# Nanobody variants against a Ferrovum STAS domain-containing protein

The target was a STAS domain-containing protein from Ferrovum.

Target sequence: MMRQEGNRILLDGPIVMDTVPTLLNQVALARLGPEVEVDFSAATDLDSAALALMLQWQRESLQTHQKLRFTGVPANLNVLISLYGLSVFLNPSPDLNV

Starting nanobody, numbered sequentially along the chain: QVQLVESGGGLVQAGGSLRLSCAASGNISGDYIMGWYRQTPGSQRELVATILTIGGRYAGNTNYVDSVKGRFTISGDNAKNTVYLQMSSLKPEDTAVYYCNLLDLDLILSKDPDYWGQGTQVTVSS

All structures and outcomes below were predicted by computation, and none was measured.

## The three CDR loops

With threonine in place of Asp31, leucine in place of Ile54, tyrosine in place of Asp106 and asparagine in place of Asp114, the nanobody likely ranked below the starting sequence as a binder. Neither could be placed reliably on the target, so contacts offered no explanation.

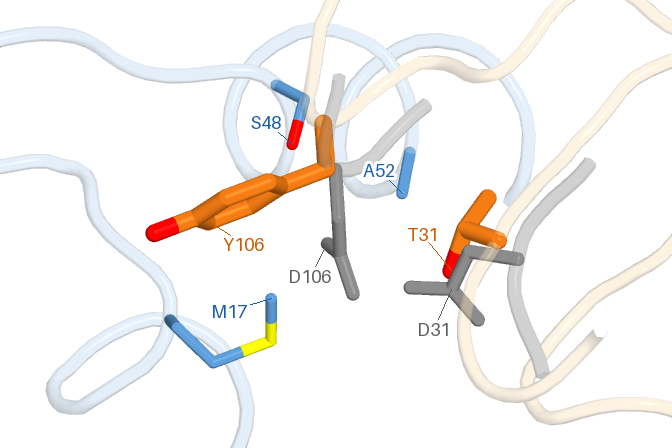
Tyrosine in place of Asp106 and threonine in place of Asp31 near target Met17, Ser48 and Ala52, with the parent overlaid on the variant's pose (old side chains gray, new ones orange, target residues blue). Here and below, any dashes link polar atoms that lie close in one sampled model; the text follows the consensus of the predictions, so the two can differ.

The variant with tyrosine in place of Asp114, in CDR3, behaved in the model as a compromised binder. Its position on the target was again uncertain, and the starting sequence remained the parent.

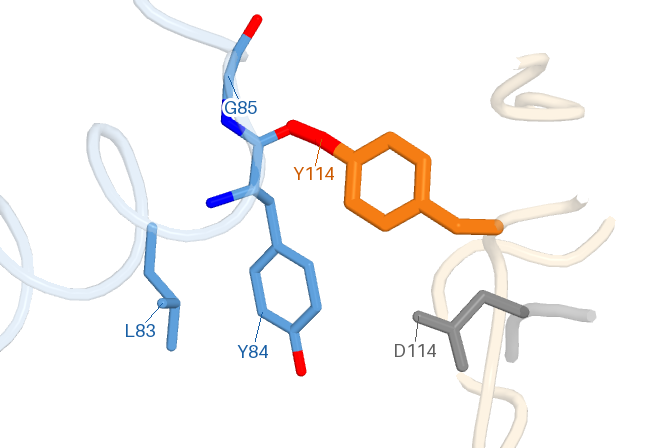
Tyrosine in place of Asp114, beside target Leu83, Tyr84 and Gly85.

Serine in place of Asp106 and glutamate in place of Leu109, both in CDR3, were modeled together and appeared to impair binding. No dependable binding geometry emerged to show why.

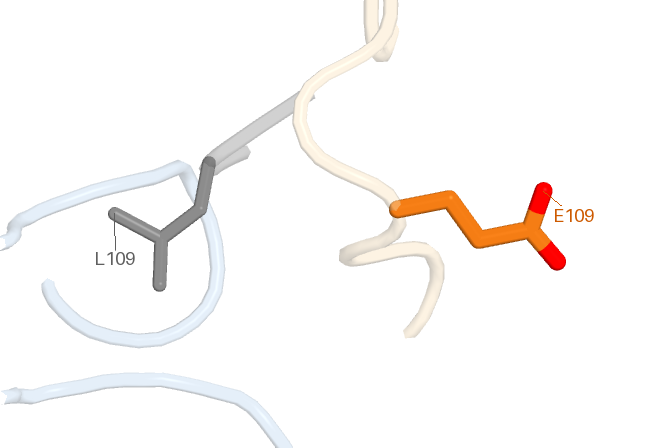
Glutamate in place of Leu109, with the parent overlaid on the variant's pose and no target residue near enough to draw.

Between the parent sequence and a variant with valine in place of Ile33, the better predicted binder was the variant. The nanobody now had a defined pose, with this CDR1 valine resting against Leu86 in a target loop. Valine is one methylene group smaller than isoleucine and may have fitted there more easily, although the parent gave no pose for comparison. Val33 was carried forward.

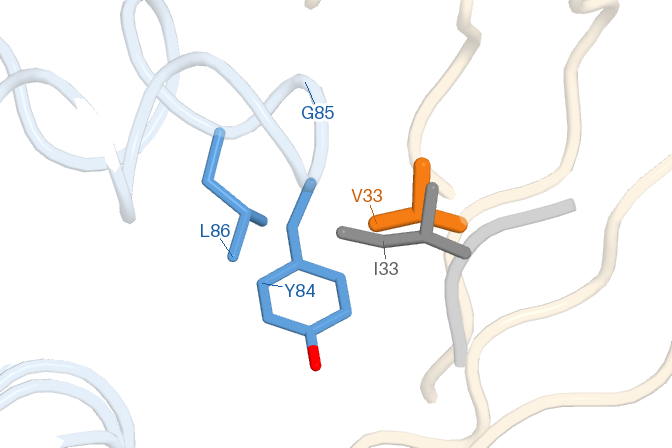
Valine in place of Ile33, beside target Tyr84, Gly85 and Leu86.

## CDR3 and its neighbors along the target helices

With phenylalanine in place of Leu105, in CDR3, the nanobody likely ranked far above the parent sequence as a binder. The leucine had packed against target Leu55 and Arg59, with a backbone hydrogen bond to the latter. Phenylalanine lost that bond, but kept the packing and also reached target Leu86, which suggested that the larger ring better filled the nonpolar space between helix and loop.

Elsewhere, binder Asp114 gained packing and a hydrogen bond with target Tyr84. Binder Thr50 lost its hydrogen bond to the backbone of target Gly85, and binder Ile54 and Asn63 left target Leu62 and Val88, respectively. This variant became the parent.

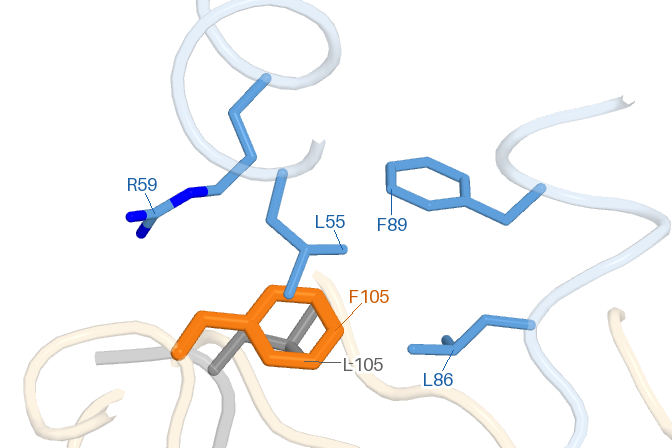
Phenylalanine in place of Leu105, among target Leu55, Arg59, Leu86 and Phe89.

The variant with isoleucine in place of Val33, isoleucine in place of Thr50 and tyrosine in place of Ile108 behaved in the model as a severely compromised binder and had no reliable pose. In the parent, binder Val33 had touched target Leu86, Thr50 had touched target Gly85, and Ile108 had lain against target Ala52 and Leu55. Each replacement was larger, so crowding was plausible, but no single mutation could be blamed.

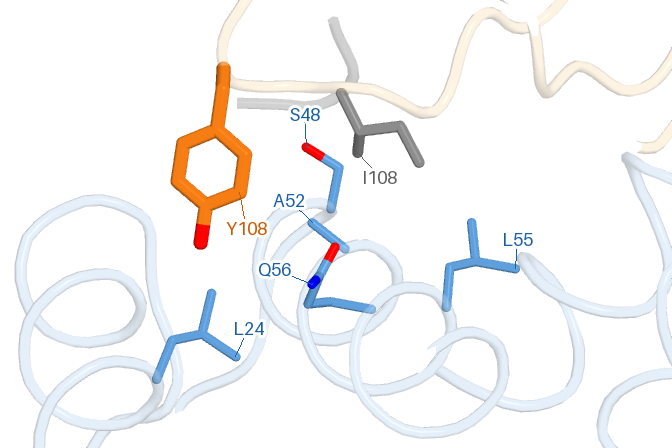
Tyrosine in place of Ile108, overlaid on the parent's pose near target Ser48, Ala52 and Leu55.

Glutamine in place of Asp114 was modeled alone and appeared to impair binding. It still packed against target Tyr84 but lacked the aspartate's hydrogen bond, perhaps because a neutral amide is a weaker acceptor than a carboxylate. Binder Thr50 regained its bond to the target Gly85 backbone, and binder Asn63 and Leu103 met target Val88 and Leu86, respectively, but these gains evidently did not compensate.

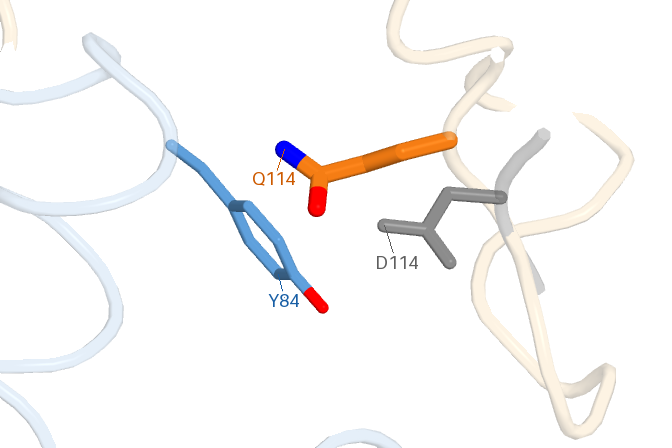
Glutamine in place of Asp114, beside target Tyr84.

Between the parent sequence and a variant with arginine in place of Gly55, valine in place of Ile108 and glutamate in place of Asp112, the better predicted binder was the variant. The CDR2 glycine had made no lasting contact, whereas the long arginine packed against target Gln63 and hydrogen-bonded to it. Binder residue 108 kept target Ala52 and exchanged target Leu55 for Leu51, while binder Leu109 left target Met17. Residue 112 had no persistent contact in either form. The new polar interaction may have helped, but its effect was not isolated. All three mutations were retained.

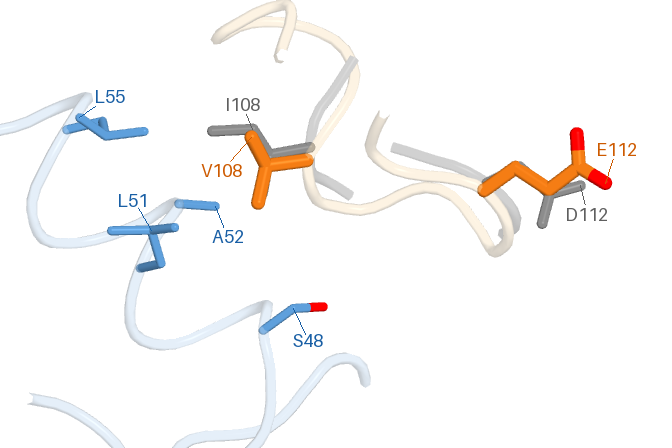
Valine in place of Ile108 and glutamate in place of Asp112, shown with target Ser48, Leu51, Ala52 and Leu55.

With histidine in place of Arg55, isoleucine in place of Val108, methionine in place of Leu109 and glutamate in place of Asp114, the nanobody likely ranked alongside the parent sequence as a binder. Histidine gave up the contact with target Gln63. Isoleucine traded target Leu51 for Ser48 and Leu55, and methionine added target Met17 and Pro21 to the leucine's Val20, Ala49 and Ala52. Glutamate preserved the hydrogen bond to target Tyr84. Broader CDR3 packing may have offset the loss in CDR2, and the parent was kept.

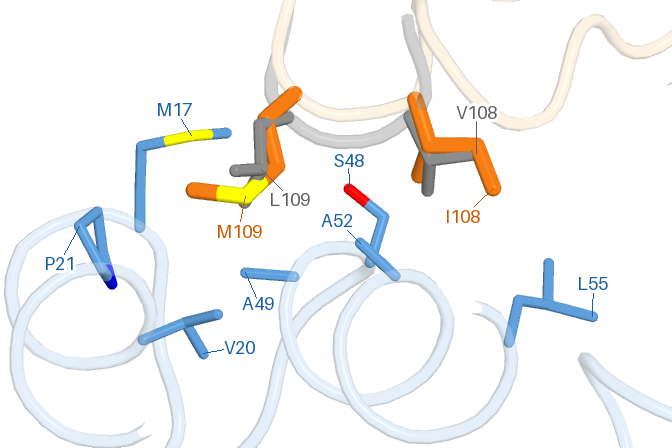
Methionine in place of Leu109 and isoleucine in place of Val108, against target Met17, Val20, Pro21, Ala49, Ala52 and Leu55.

The variant with lysine in place of Val33, leucine in place of Thr50 and glutamine in place of Leu109 behaved in the model as a much poorer binder, with no settled position on the target. It put a charge where valine had touched target Leu86, more bulk beside target Gly85, and a polar amide where leucine had covered target Val20, Ala49 and Ala52. Burying polar groups against nonpolar surfaces is costly and could account for the result, though the three effects were not separable.

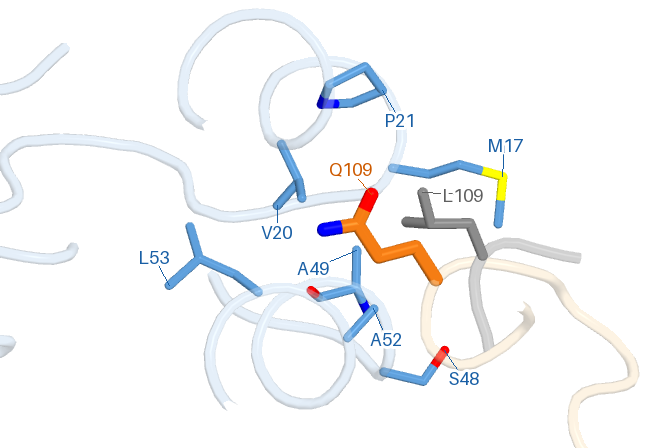
Glutamine in place of Leu109, overlaid on the parent's pose near target Met17, Val20, Ala49 and Ala52.

Phenylalanine in place of Leu103, in CDR3, was modeled alone and appeared to impair binding. The ring kept the contact with target Tyr84 and added target Leu51 and Leu55. Binder Asn61 and Leu109 also gained target Val88 and Met17, respectively, while binder Arg55 stopped packing against target Gln63. These contacts, mostly gains, did not explain the decline.

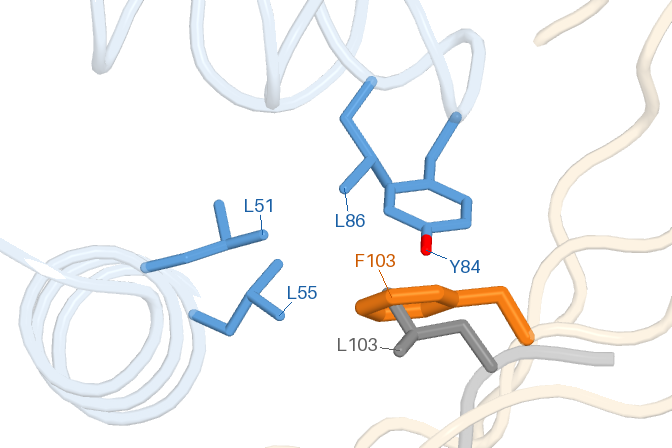
Phenylalanine in place of Leu103, among target Leu51, Leu55, Tyr84 and Leu86.

## CDR2, CDR3 and the surface around target Arg59

Between the parent sequence and a variant with tyrosine in place of Ile54, phenylalanine in place of Leu103, glycine in place of Lys111 and glutamine in place of Asp114, the better predicted binder was the variant. Ile54 had touched only target Arg59, whereas tyrosine also covered target Leu62 and Phe89. Phe103 now lay against target Tyr84 and Leu86, Gln114 packed on Tyr84 without a hydrogen bond, and residue 111 still had no lasting contact. Binder Leu52 gained target Val88, Asn63 hydrogen-bonded to target Ser87, and Leu109 regained target Met17, while Arg55 lost its packing on target Gln63.

Phe103 and Gln114 had each been unfavorable alone, so the gain probably came from the aromatic ring at 54 or from how the mutations fitted together. All four entered the parent sequence.

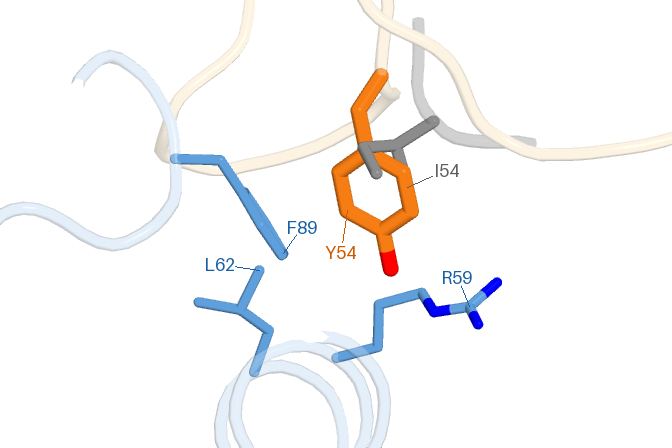
Tyrosine in place of Ile54, against target Arg59, Leu62 and Phe89.

With phenylalanine in place of Tyr58 and leucine in place of Phe105, the nanobody likely ranked far below the parent sequence as a binder. Residue 58, in CDR2, lost its packing on target Leu62 and Phe89. Leu105 kept only target Phe89, giving up target Leu55 and Arg59. Binder Val108 gained target Leu55, but binder Asp31, Tyr54 and Asn63 lost their contacts with target Arg59, Phe89 and Ser87, respectively. The result was consistent with the earlier preference for a ring at 105, although removing the Tyr58 hydroxyl may also have mattered.

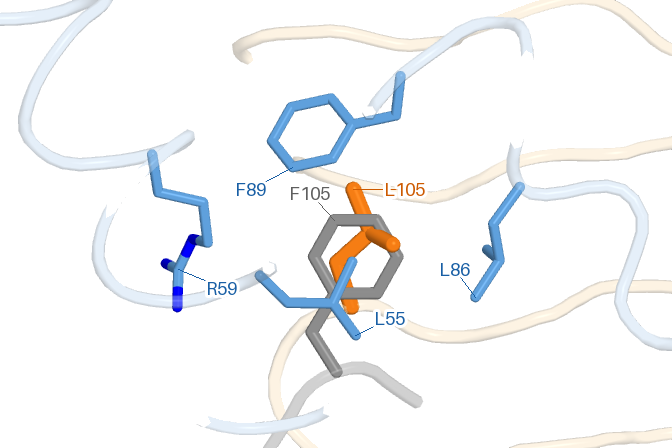
Leucine in place of Phe105, among target Leu55, Arg59, Leu86 and Phe89.

The variant with arginine in place of Thr53 and phenylalanine in place of Tyr54 behaved in the model as an improved binder. Residue 53 made no persistent contact before or after. Phe54 kept target Arg59, Leu62 and Phe89 and also reached target Val98, while binder Val108 picked up target Leu51. A ring without a hydroxyl may have suited this largely nonpolar patch better, though an indirect effect of Arg53 could not be excluded. Both mutations were carried forward.

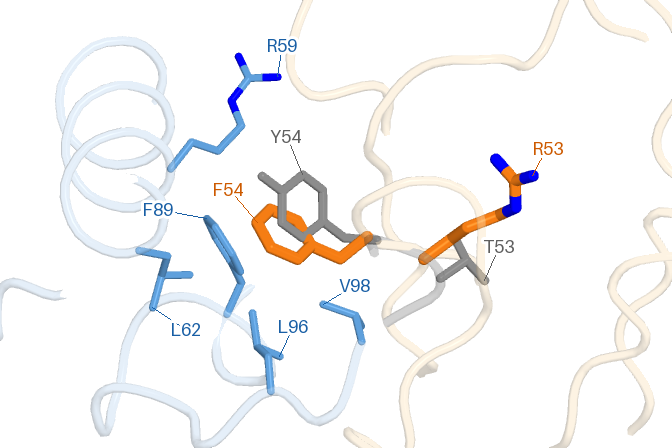
Phenylalanine in place of Tyr54 and arginine in place of Thr53, shown with target Arg59, Leu62, Phe89, Leu96 and Val98.

Asparagine in place of Phe105 was modeled alone and appeared to impair binding severely, leaving the pose uncertain. The ring had packed against target Leu55, Arg59 and Phe89, a surface that a short polar side chain presumably could not fill.

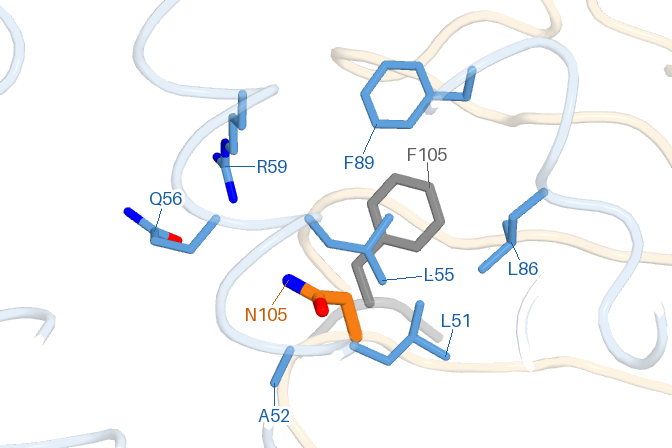
Asparagine in place of Phe105, near target Leu55, Arg59, Leu86 and Phe89.

Between the parent sequence and a variant with tyrosine in place of Leu52, asparagine in place of Phe54, glycine in place of Arg55 and tyrosine in place of Phe103, the better predicted binder was the parent, by a wide margin. The variant had no dependable pose. In the parent, binder Leu52 had packed on target Val88 and Phe89, Phe54 on the patch around target Leu62, and Phe103 on target Tyr84 and Leu86. Binder Arg55 had hydrogen-bonded to target Gln63 and the Leu62 backbone, and touched target Val98. Adding polarity at three packing positions while removing the arginine probably disturbed too much at once.

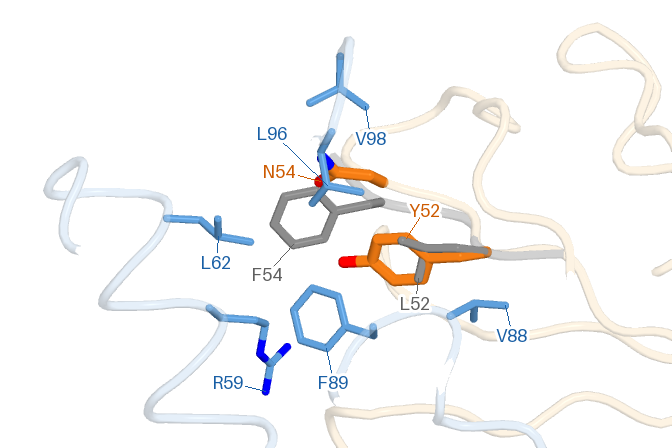
Asparagine in place of Phe54 and tyrosine in place of Leu52, overlaid on the parent's pose near target Arg59, Leu62, Val88 and Phe89.

With isoleucine in place of Phe54, methionine in place of Arg55, leucine in place of Phe103 and tryptophan in place of Gln114, the nanobody likely ranked well below the parent sequence as a binder. Ile54 retained only target Phe89, and Met55 had no lasting contact. Leu103 lost target Leu86, although it and Trp114 both touched target Tyr84. Binder Val33 and Phe105 gained target Leu86, but Val33, Asn63 and Val108 left target Val88, Ser87 and Leu51, respectively. The reduced CDR2 contact was a plausible cause, suggesting that hydrophobic side chains alone could not replace the ring and the hydrogen bonds.

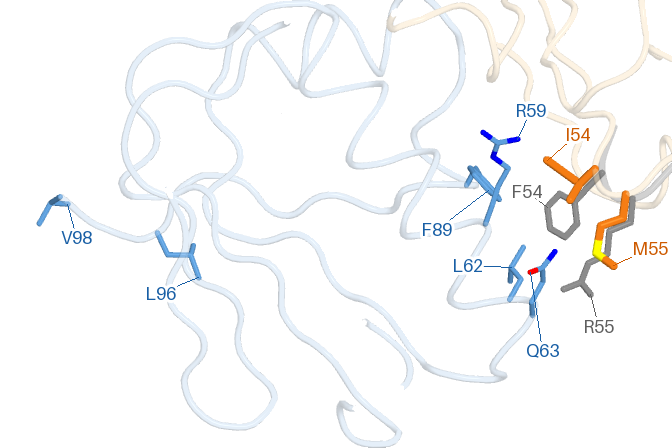
Isoleucine in place of Phe54 and methionine in place of Arg55, near target Arg59, Leu62, Gln63, Phe89 and Val98.

The variant with arginine in place of Phe105 behaved in the model as a badly compromised binder and could not be placed with confidence. Arginine is large, but it would have brought a positive charge next to target Arg59 and into the nonpolar space by target Leu55 and Phe89. Size alone was apparently insufficient at this position.

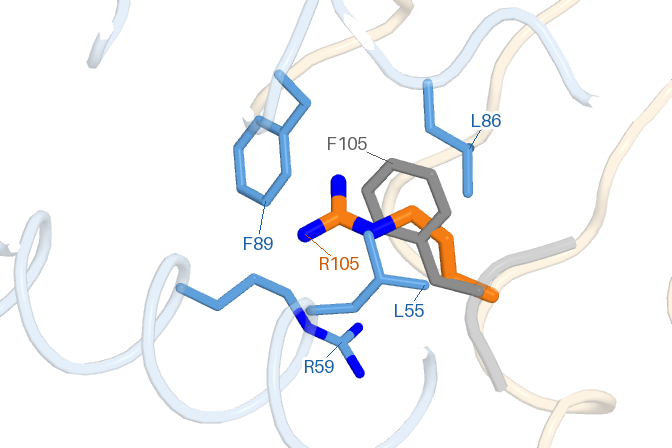
Arginine in place of Phe105, overlaid on the parent's pose near target Leu55, Arg59, Leu86 and Phe89.

## The interface as a whole

The best design was the variant that introduced Arg53 and Phe54. It had a confidently modeled interface and was predicted to bind far better than the starting nanobody.

Its sequence was: QVQLVESGGGLVQAGGSLRLSCAASGNISGDYVMGWYRQTPGSQRELVATILRFRGRYAGNTNYVDSVKGRFTISGDNAKNTVYLQMSSLKPEDTAVYYCNLFDFDLVLSGEPQYWGQGTQVTVSS

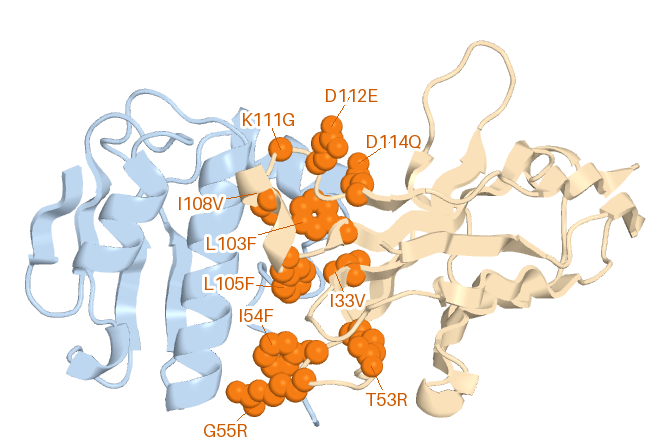
The final complex, with the target in pale blue, the binder in pale orange and side chains that differ from the start as orange spheres.

The predictions favored aromatic rings on the surface between the target's helix and the loop around its Phe89. The clearest case was binder Phe105, against target Leu55, Arg59 and Phe89, where leucine, asparagine and arginine all fared much worse. Binder Phe54 covered the adjoining target Leu62 and Val98, although its contribution was never isolated. Binder Phe103, against target Tyr84 and Leu86, appeared in an improved design only in combination.

Aliphatic side chains suited the flanks. Binder Val33 and Leu52 lay on target Val88, with valine preferred to isoleucine at 33. Binder Val108 and Leu109 lay around target Ala52, and isoleucine and methionine were tolerated at these positions in one combined variant.

Polar partners completed the modeled interface. Binder Asp31 and Asp106 formed salt bridges with target Arg59, and binder Arg55 hydrogen-bonded to target Gln63 and the Leu62 backbone. In the framework, Tyr37 bonded to the backbone of target Leu83, and Asn63 to target Ser87. At binder position 114, aspartate beat glutamine in the direct comparison, even though the best design carried glutamine.

Above all, the predictions disfavored smaller, polar or charged residues at binder position 105. Less certainly, because these mutations came in groups, they argued against polar side chains at 33, 54 and 109, and against added bulk at Thr50, beside target Gly85.